# Designing a minibinder against a glycerol-3-phosphate responsive antiterminator

Our target was the mRNA-binding, glycerol-3-phosphate responsive antiterminator from Thermotogota.

Target sequence: MLKGIIAALWNRKERPESVVPETVFFLNGGLFEIQERIDRFKAAGKKVFVDIDFVSGLSGDEDSVLYLKKSGVDGIITAKLRIFKQAVNAGMHQSLLRFFVLDSRAVEKGIQTIVSNGVRNIEILPGIVAAKVAPKIRVHAPETTIVAAGLIDSVEEIEMLKNHVDGVSTSSTALWTYRW

Starting binder: QDFIENFSTEFVRKSFARAKARLRKVEKLLAEMDEDSGYSEEEIKRAAREKKMAKGAMRFYIEYFPDEGLSYDFN

Computed backbone of the complex, before any changes:
């Protein structure tokens, strides 16, 4: 179960020993180095998730899912329901479906998607919107893991969210030592 | 229950201002990227995502805290 602070990594050169959180989200990458990068972080005991929508050289299609499954990631992150389902069906059961909740209409549609498809893990962006969305999701899908992500870069924001979400993904290295 | 009722006026106003500053910065960056072919596709995609997130955060505060008098011209 994903819980607590998650390291969102935008710099392909991060070293595992400098990343405090036990779980990392690779938010970029390239086809030719991603396998070695995954191997390094996995060997350091990290749980590794890859944002399949942002890997250079991968089209974010079915073949991309199978490639990442074989690479040994713990899961993928995607905004695409079809690709999410393929990842889960391939055995990556901790994969996250990403929701960009940009207005109140997106909230209702997101809940329908989660319930109708049995979605167990989600990422909500921008992160502060999870403050509104998470209580509604808990009512309809109480077993769904909720990760808030996007523009979370202060302890105050984490404090507002931590009792309502399961995890927070942040690229702010200062927040990586926050004790959940 | 809607736990956002616990958000203070100070927190809401500060957070909105921060999101607005991020939006203005990333819009300037995107304009520079449009004029300069030296940026990677990855950098452009990241900037576009940050713009989307900043707008989303601002809309959240405007919609759910109407008594704070927050507004922005998103054009």
């Amino acid at each position: 179960m994903l819980k607590g602070i998650i390291a969102a990594l935008w710099n392909r050169k991060e070293r595992p020993e400098s990343v405090v959180p036990e779980t990392v989200f690779f938010l970029n990458g390239g086809l030719f180095e991603i396998q070695e990068r995954i191997d390094r972080f996995k060997a350091a005991g990290k749980k590794v998730f890859v944002d399949i929508d942002f890997v250079s050289g991968l089209s974010g299609d079915e073949d991309s899912v199978l490639y990442l499954k074989k690479s040994g990631v713990d899961g993928i992150i995607t905004a695409k329901l079809r690709i999410f389902k393929q990842a889960v069906n391939a055995g990556m059961h901790q994969s996250l479906l990403r929701f960009f909740v940009l207005d109140s209409r997106a909230v209702e549609k997101g809940i329908q998607t989660i319930v109708s498809n049995g979605v167990r893990n989600i990422e909500i962006l921008p992160g502060i919107v999870a403050a509104k969305v998470a209580p509604k999701i808990r009512v309809h899908a109480p077993e769904t893991t909720i990760v808030a992500a996007g523009l979370i870069d202060s302890v105050e924001e984490i404090e507002m969210l931590k009792n309502h979400v399961d995890g927070v993904s942040t690229s702010s290295t200062a927040l990586w030592t926050y004790r959940w | 229950q809607d736990f956002i009722e616990n958000f203070s006026t100070e927190f809401v106003r500060k957070s909105f201002a921060r999101a607005k500053a991020r939006l203005r910065k990333v819009e300037k960056l995107l304009a520079e990227m449009d004029e300069d072919s030296g940026y990677s596709e990855e950098e452009i995609k990241r900037a576009a995502r940050e713009k989307k997130m900043a707008k989303g955060a601002m809309r959240f505060y405007i919609e759910y805290f109407p008594d704070e008098g927050l507004s922005y011209d998103f054009n």

Every structure and every change in binding you will meet here was computed, and none was measured.

## 1. Alanine in place of Phe60

We began in the binder's third helix, with alanine in place of Phe60, whose ring lay against the target's Ile128 and Val129. This mutation made for a worse predicted binder. Alanine touched Pro126 and Val129 but lost Ile128, and the binder's N-terminal region lost packing too. The large ring probably helped seat the binder on this hydrophobic patch.

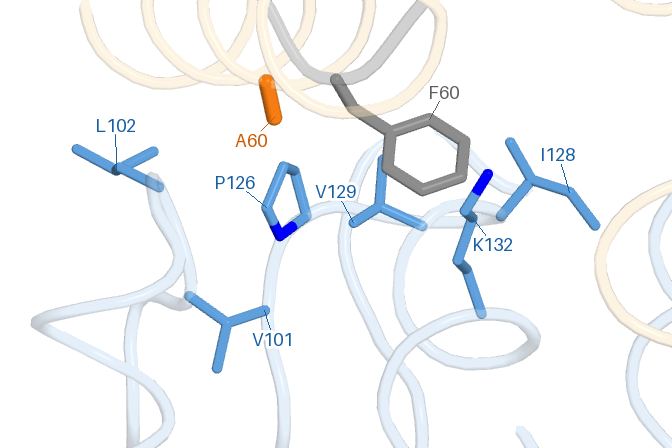
Alanine in place of Phe60 near Pro126, Ile128 and Val129, with the old side chain gray, the new one orange and the target's residues blue. These views use one predicted model apiece and draw its polar contacts as dashes; the text follows the consensus of the predictions, so the two can differ.

## 2. Glutamine in place of Phe11

Next came glutamine in place of Phe11, a second-helix residue nestled among the target's Ile128, Glu156, Glu157 and Met160. Compared with the parent, our best design so far, the predicted outcome was a large loss. Glutamine kept only Glu156. A flexible polar side chain was presumably a poor substitute for a ring covering isoleucine and methionine.

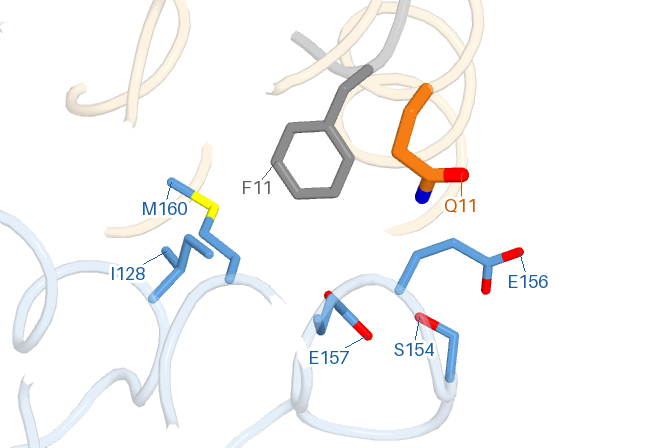
Glutamine in place of Phe11, with the target's Ile128, Glu156, Glu157 and Met160.

## 3. Asparagine in place of Gln1

At the binder's tip, asparagine went in place of Gln1, which grazed the target's Pro135. The computed outcome for target engagement was essentially no change, so we kept the parent. Asparagine just brushed Lys132, and neither amide seemed to contribute much.

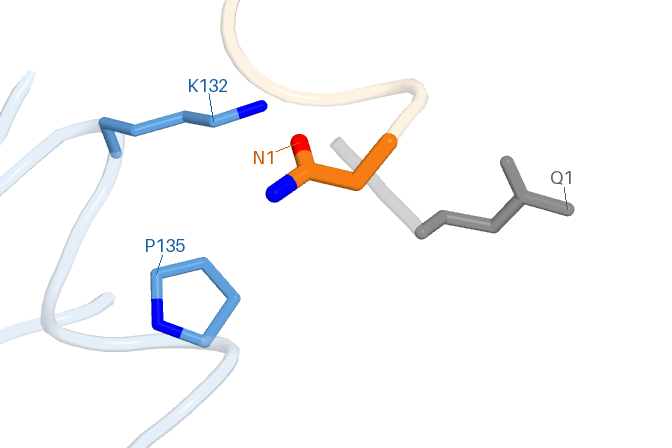
Asparagine in place of Gln1, with the target's Lys132 and Pro135.

## 4. Lysine in place of Arg49

Now consider lysine in place of Arg49. This third-helix arginine rested on the target's Trp10 and Phe54 and formed a salt bridge with Asp51, close to the like-charged Arg98. With the mutation applied, predicted binding was reduced. Lysine kept the salt bridge and Phe54 but traded Trp10 for Phe100. Charge alone apparently was not enough, and arginine's flat guanidinium group may have suited the tryptophan better.

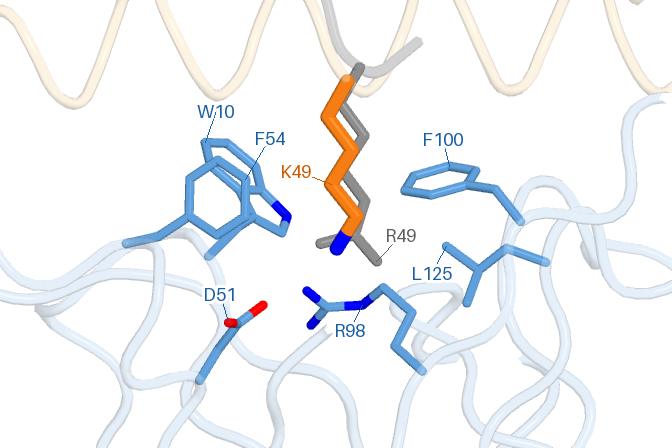
Lysine in place of Arg49, with the target's Trp10, Asp51, Phe54, Arg98 and Phe100.

## 5. Aspartate in place of Glu42

Earlier in that helix, we tried aspartate in place of Glu42, which formed a salt bridge with the target's Arg12 and a hydrogen bond with Asn28. The modelled interaction was reinforced, and this variant became the parent. The contacts stayed the same, so they did not explain the gain. Perhaps the shorter acid gave up less flexibility on binding.

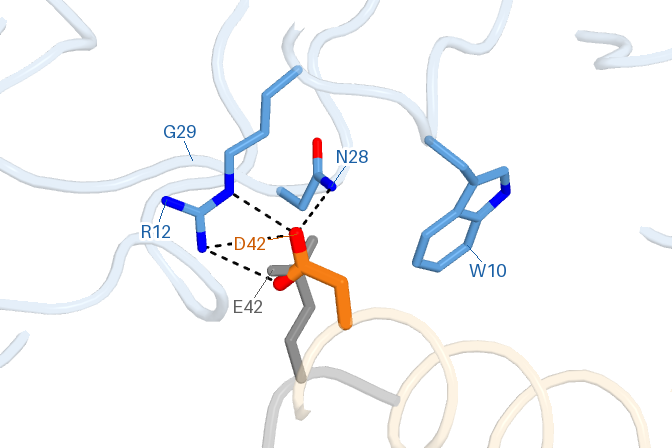
Aspartate in place of Glu42, with the target's Arg12 and Asn28.

## 6. Tryptophan in place of Phe3, methionine in place of Lys52, leucine in place of Ala54

In the binder's first helix, Phe3 touched the target's Ala131, Pro135 and His164. In the third, Lys52 lay on Phe100 and Ala54 skimmed Leu151. Putting tryptophan, methionine and leucine in their respective places made for a roughly unchanged predicted binder, and the parent stayed.

Tryptophan sat on Ala131 and Lys132, methionine added Leu102, and leucine settled against Leu151. But the binder's Arg18 lost its salt bridge to Glu157, and its Arg22 left Leu151. The gains and losses may have cancelled.

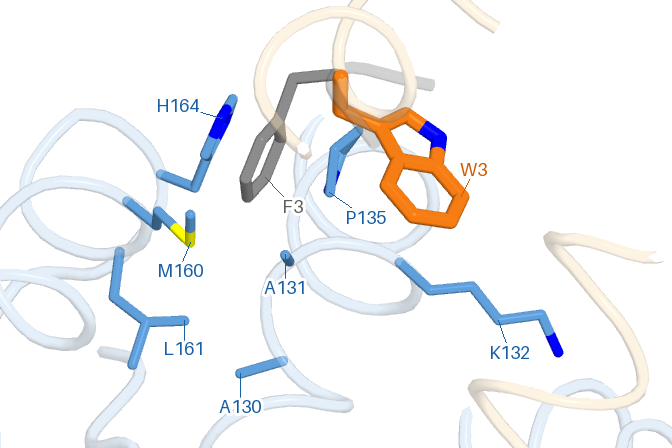
Tryptophan in place of Phe3, with the target's Ala131, Lys132, Pro135 and His164.

## 7. Isoleucine in place of Phe11, asparagine in place of Arg49, glycine in place of Ala54

This variant put isoleucine in place of Phe11, on the target's Ile128 and Met160 patch, asparagine in place of Arg49, the partner of Trp10 and Asp51, and glycine in place of Ala54, beside Leu151. The predicted outcome against the parent was a heavy loss. No reliable bound structure emerged. Two previously sensitive positions had changed, and glycine can loosen a helix, but we could not apportion the blame.

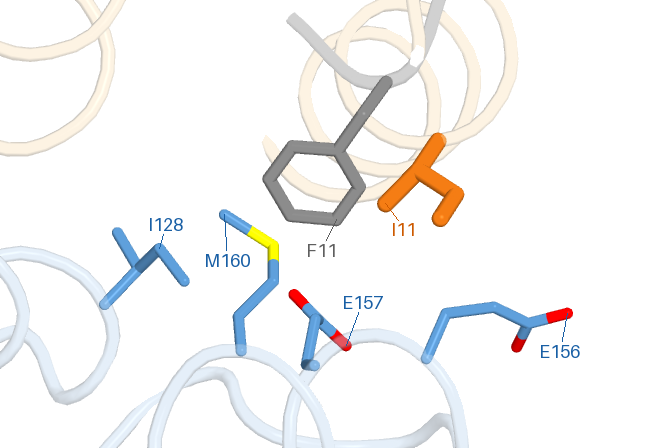
Isoleucine in place of Phe11, with the target's Ile128, Glu156, Glu157 and Met160.

## 8. Histidine in place of Phe3 and Ile4, isoleucine in place of Phe11

Here histidines went in place of Phe3 and Ile4, both touching the target's Ala131, and isoleucine again replaced Phe11 on the neighboring patch. The outcome for computed engagement was a loss. Neither histidine held a steady contact, isoleucine kept only Met160, and the binder's Phe7 and Phe60 both left Ile128. Together, the mutations seemed to unravel the hydrophobic cluster.

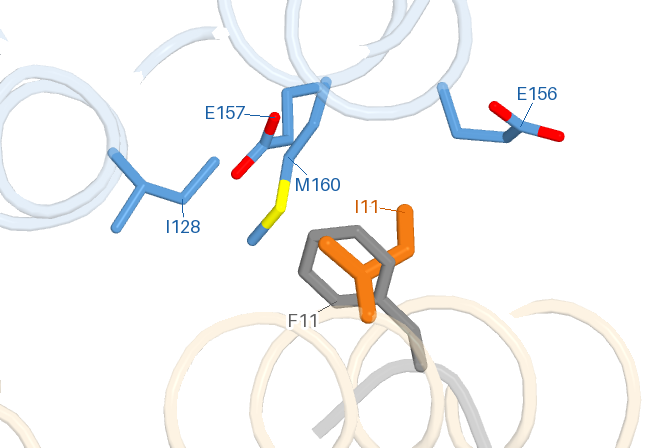
Isoleucine in place of Phe11, shown beside the target's Ile128, Glu156, Glu157 and Met160.

## 9. Tryptophan in place of Phe3

We then tried tryptophan alone in place of Phe3, the ring on the target's Ala131, Pro135 and His164. With this mutation, predicted binding was enhanced, giving us a new parent. Tryptophan lay against Ala131 and Lys132, and the binder's Phe60 also reached Lys132. The broad indole may have suited lysine's long carbon chain and positive charge. Looking back, the other two mutations in variant 6, singly or together, probably offset this benefit.

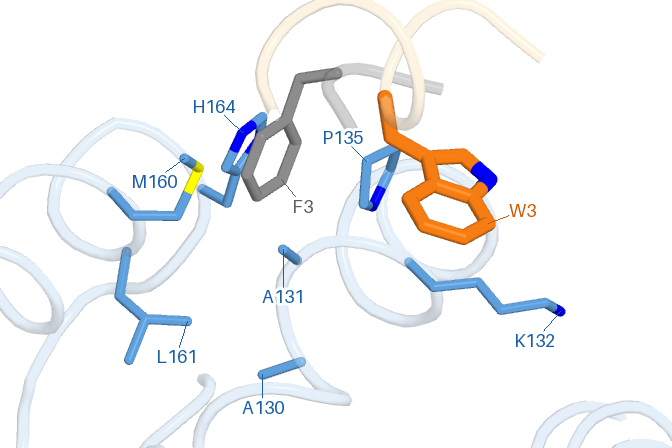
Tryptophan in place of Phe3, shown beside the target's Ala131, Lys132, Pro135 and His164.

## 10. Glutamine in place of Arg22, tyrosine in place of Arg49, valine in place of Tyr61

The binder's Arg22, in the second helix, touched the target's Leu151 and paired with Asp153. Arg49 paired with Asp51 beside Trp10, and Tyr61, in the third helix, covered Ile128. With glutamine, tyrosine and valine in their respective places, the modelled interaction was severely undermined.

Glutamine kept Leu151, while valine hardly reached Ile128. The new tyrosine left Trp10 for Phe54, Phe100 and Leu125, and hydrogen-bonded to Arg98. That apparently could not repay the lost salt bridges and packing, though no single mutation was isolated.

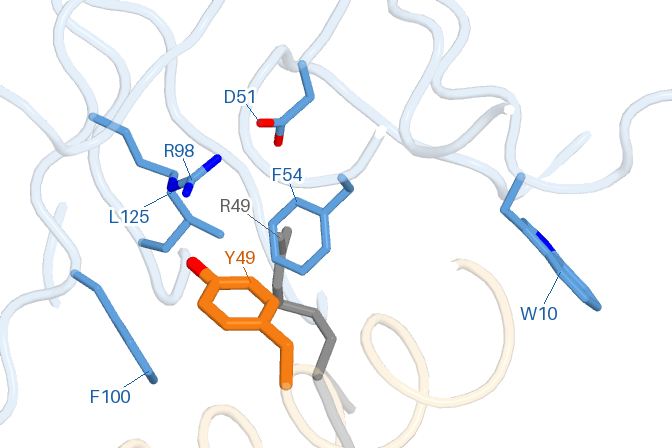
Tyrosine in place of Arg49, with the target's Trp10, Asp51, Phe54, Arg98, Phe100 and Leu125.

## 11. Histidine in place of Met53, methionine in place of Tyr61, phenylalanine in place of Tyr64

Along the third helix, Met53 lay among the target's Phe100, Leu125, Pro126 and Gly150, with Tyr61 on Ile128 and Tyr64 on Lys132. Histidine, methionine and phenylalanine in their respective places made for a much worse predicted binder. The complex could not be modelled with confidence. A rigid histidine might have fitted poorly, but either tyrosine replacement could also have been responsible.

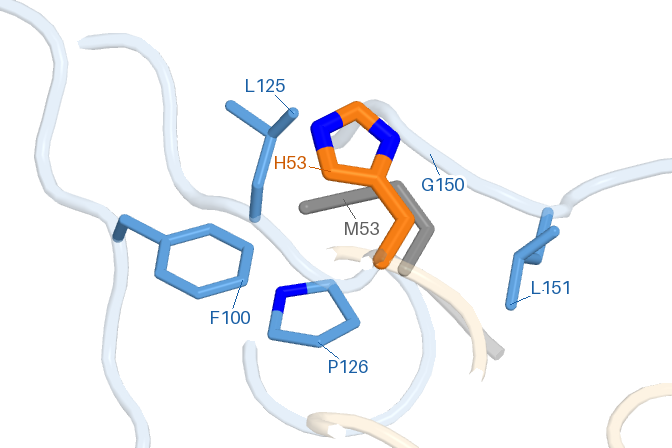
Histidine in place of Met53, with the target's Phe100, Leu125, Pro126 and Gly150.

## 12. Arginine in place of Lys14

Back in the second helix, arginine went in place of Lys14, which formed a salt bridge with the target's Glu156. Relative to the parent, the predicted outcome was a large loss. Yet arginine kept that salt bridge, and the contacts offered no explanation.

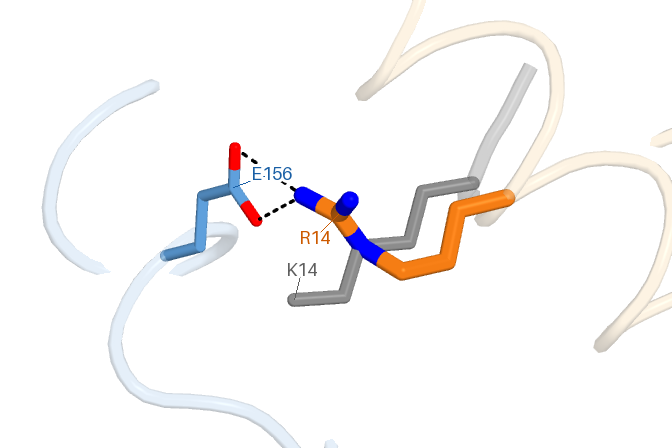
Arginine in place of Lys14, with the target's Glu156.

## 13. Alanine in place of Gly56

Next we put alanine in place of Gly56, a third-helix residue in faint contact with the target's Pro126. Computed engagement showed no real change, and we retained the parent. Alanine fitted against Leu102 and Pro126, so there seemed to be room for a methyl group but little reward for it.

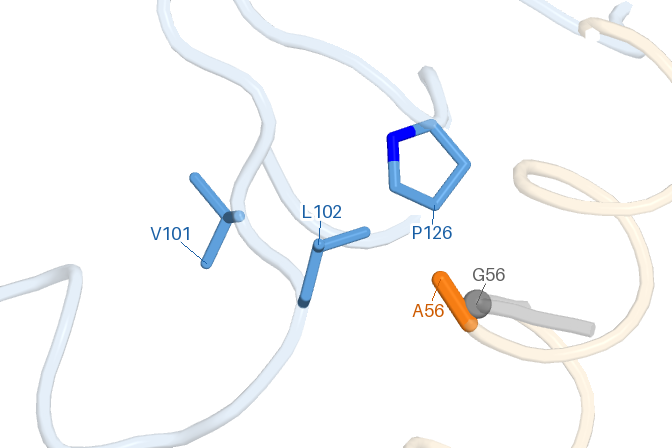
Alanine in place of Gly56, with the target's Leu102 and Pro126.

## 14. Arginine in place of Gln1

We returned to the tip with arginine in place of Gln1, which by now had no lasting target contact. Predicted binding was maintained, and the parent stayed. Arginine found no steady partner either, consistent with a position outside the working interface.

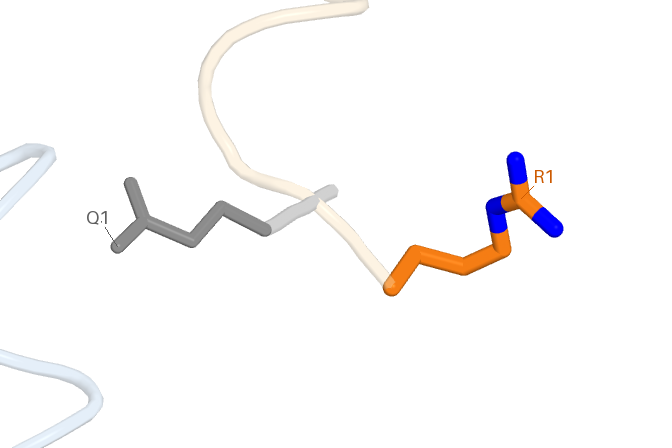
Arginine in place of Gln1, with the old binder laid onto the new pose and no target residue close enough to draw.

## 15. Leucine in place of Phe7, tyrosine in place of Phe11, valine in place of Ala57

The binder's loop residue Phe7 touched the target's Ala131 and shared Ile128 and Met160 with Phe11, while Ala57, in the third helix, skimmed Pro126, Ile128 and Leu151. With leucine, tyrosine and valine in their respective places, the modelled interaction was badly undermined.

Leucine kept only Met160, and tyrosine only Glu156 and Met160. Valine pressed on Pro126 and Ile128, but the binder's Tyr61 lost Ile128. Stripping aromatic cover from that isoleucine was a plausible cause, although the mutations could not be separated.

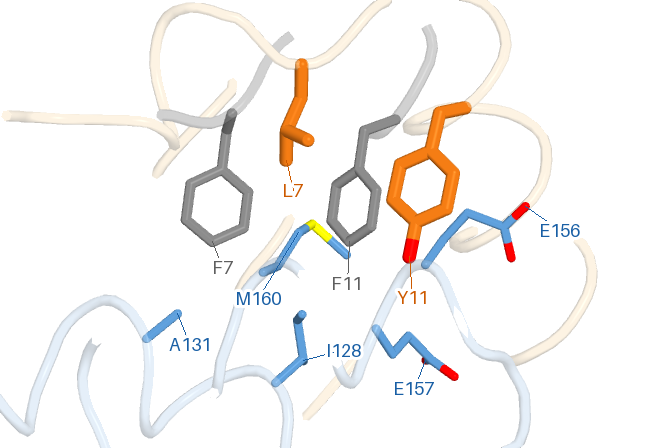
Tyrosine in place of Phe11 and leucine in place of Phe7, with the target's Ile128, Ala131, Glu156 and Met160.

## 16. Lysine in place of Glu5 and Glu63, glutamate in place of Met53

Here lysines went in place of Glu5 and Glu63, first- and third-helix residues with no steady target contact. Glutamate went in place of Met53, among the target's Phe100, Leu125, Pro126 and Gly150. The combination made for a better predicted binder and became the parent.

Glutamate kept Phe100, Leu125 and Gly150 and exchanged Pro126 for Leu151, perhaps packing through its carbon stem. Lys5 stayed clear of the target, and Lys63 grazed Ser104. The binder's Ser15 gained a hydrogen bond to Glu157, while its Asn6 reached Met160 and its Ala57 settled on Pro126. Better seating or a more positive overall charge may have helped, but no mutation could take sole credit.

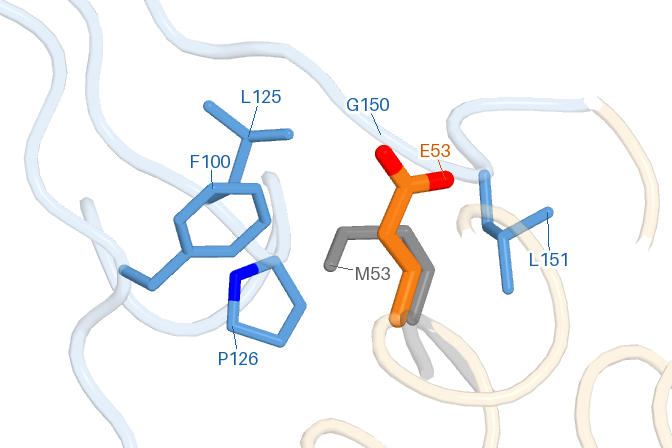
Glutamate in place of Met53, with the target's Phe100, Leu125, Pro126, Gly150 and Leu151.

## 17. Glutamate in place of Arg18

We also tried glutamate in place of Arg18, a second-helix residue that hydrogen-bonded to the target's Ser154 and formed a salt bridge with Glu156. Against the parent, the predicted outcome was a steep loss, with no dependable binding arrangement. Reversing the charge beside this acidic stretch probably turned attraction into repulsion.

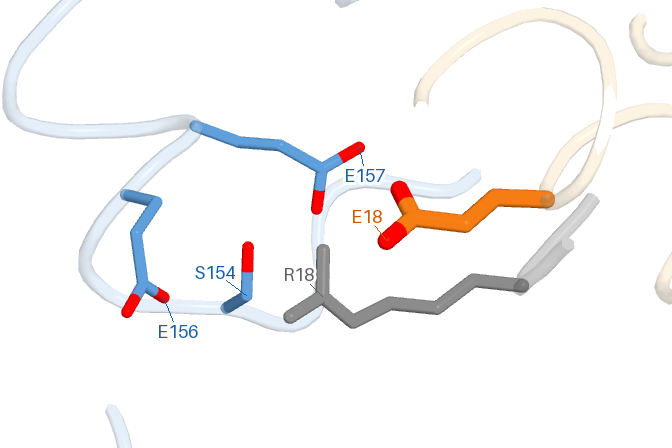
Glutamate in place of Arg18, with the target's Ser154, Glu156 and Glu157.

## What this target wanted from a binder

The best design was variant 16, carrying Trp3, Lys5, Asp42, Glu53 and Lys63. Its predicted binding was far better than the starting binder's, and its interface was modelled with confidence.

Final binder: QDWIKNFSTEFVRKSFARAKARLRKVEKLLAEMDEDSGYSEDEIKRAAREKKEAKGAMRFYIKYFPDEGLSYDFN

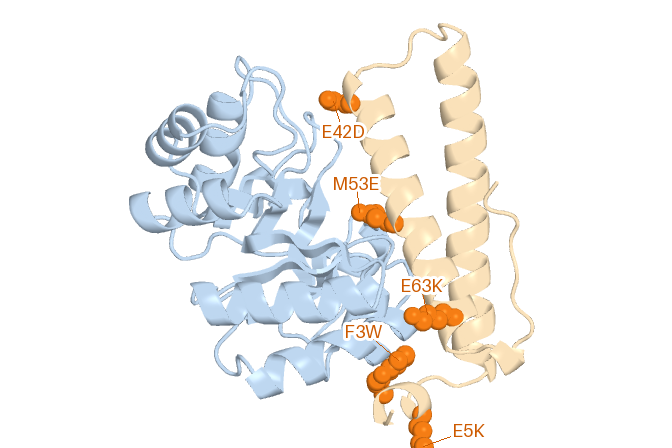
The final complex, with the target pale blue, the binder pale orange and the side chains that differ from the start as orange spheres.

So what did the predictions favor? First, they favored aromatic cover for the target's hydrophobic patch around Ile128 and Met160, supplied by the binder's Phe7, Phe11, Phe60 and Tyr61, with Trp3 against the target's Lys132. Single mutations supported binder positions 3, 11 and 60, while the evidence for 7 and 61 came from combinations.

Second, they favored particular charged side chains. The binder's Arg18 and Arg22 faced the target's acidic stretch from Asp153 to Glu157, with Arg18 the better tested. Its Arg49 joined the target's Trp10 and Asp51, and its short Asp42 met Arg12 and Asn28. Binder position 53 accommodated methionine or, alongside the two new lysines, glutamate, while positions 1 and 56 were indifferent to the mutations tried.

The predictions argued against shrinking the central aromatics or making them polar, against an acid at binder position 18, and against treating lysine and arginine as interchangeable at positions 14 and 49.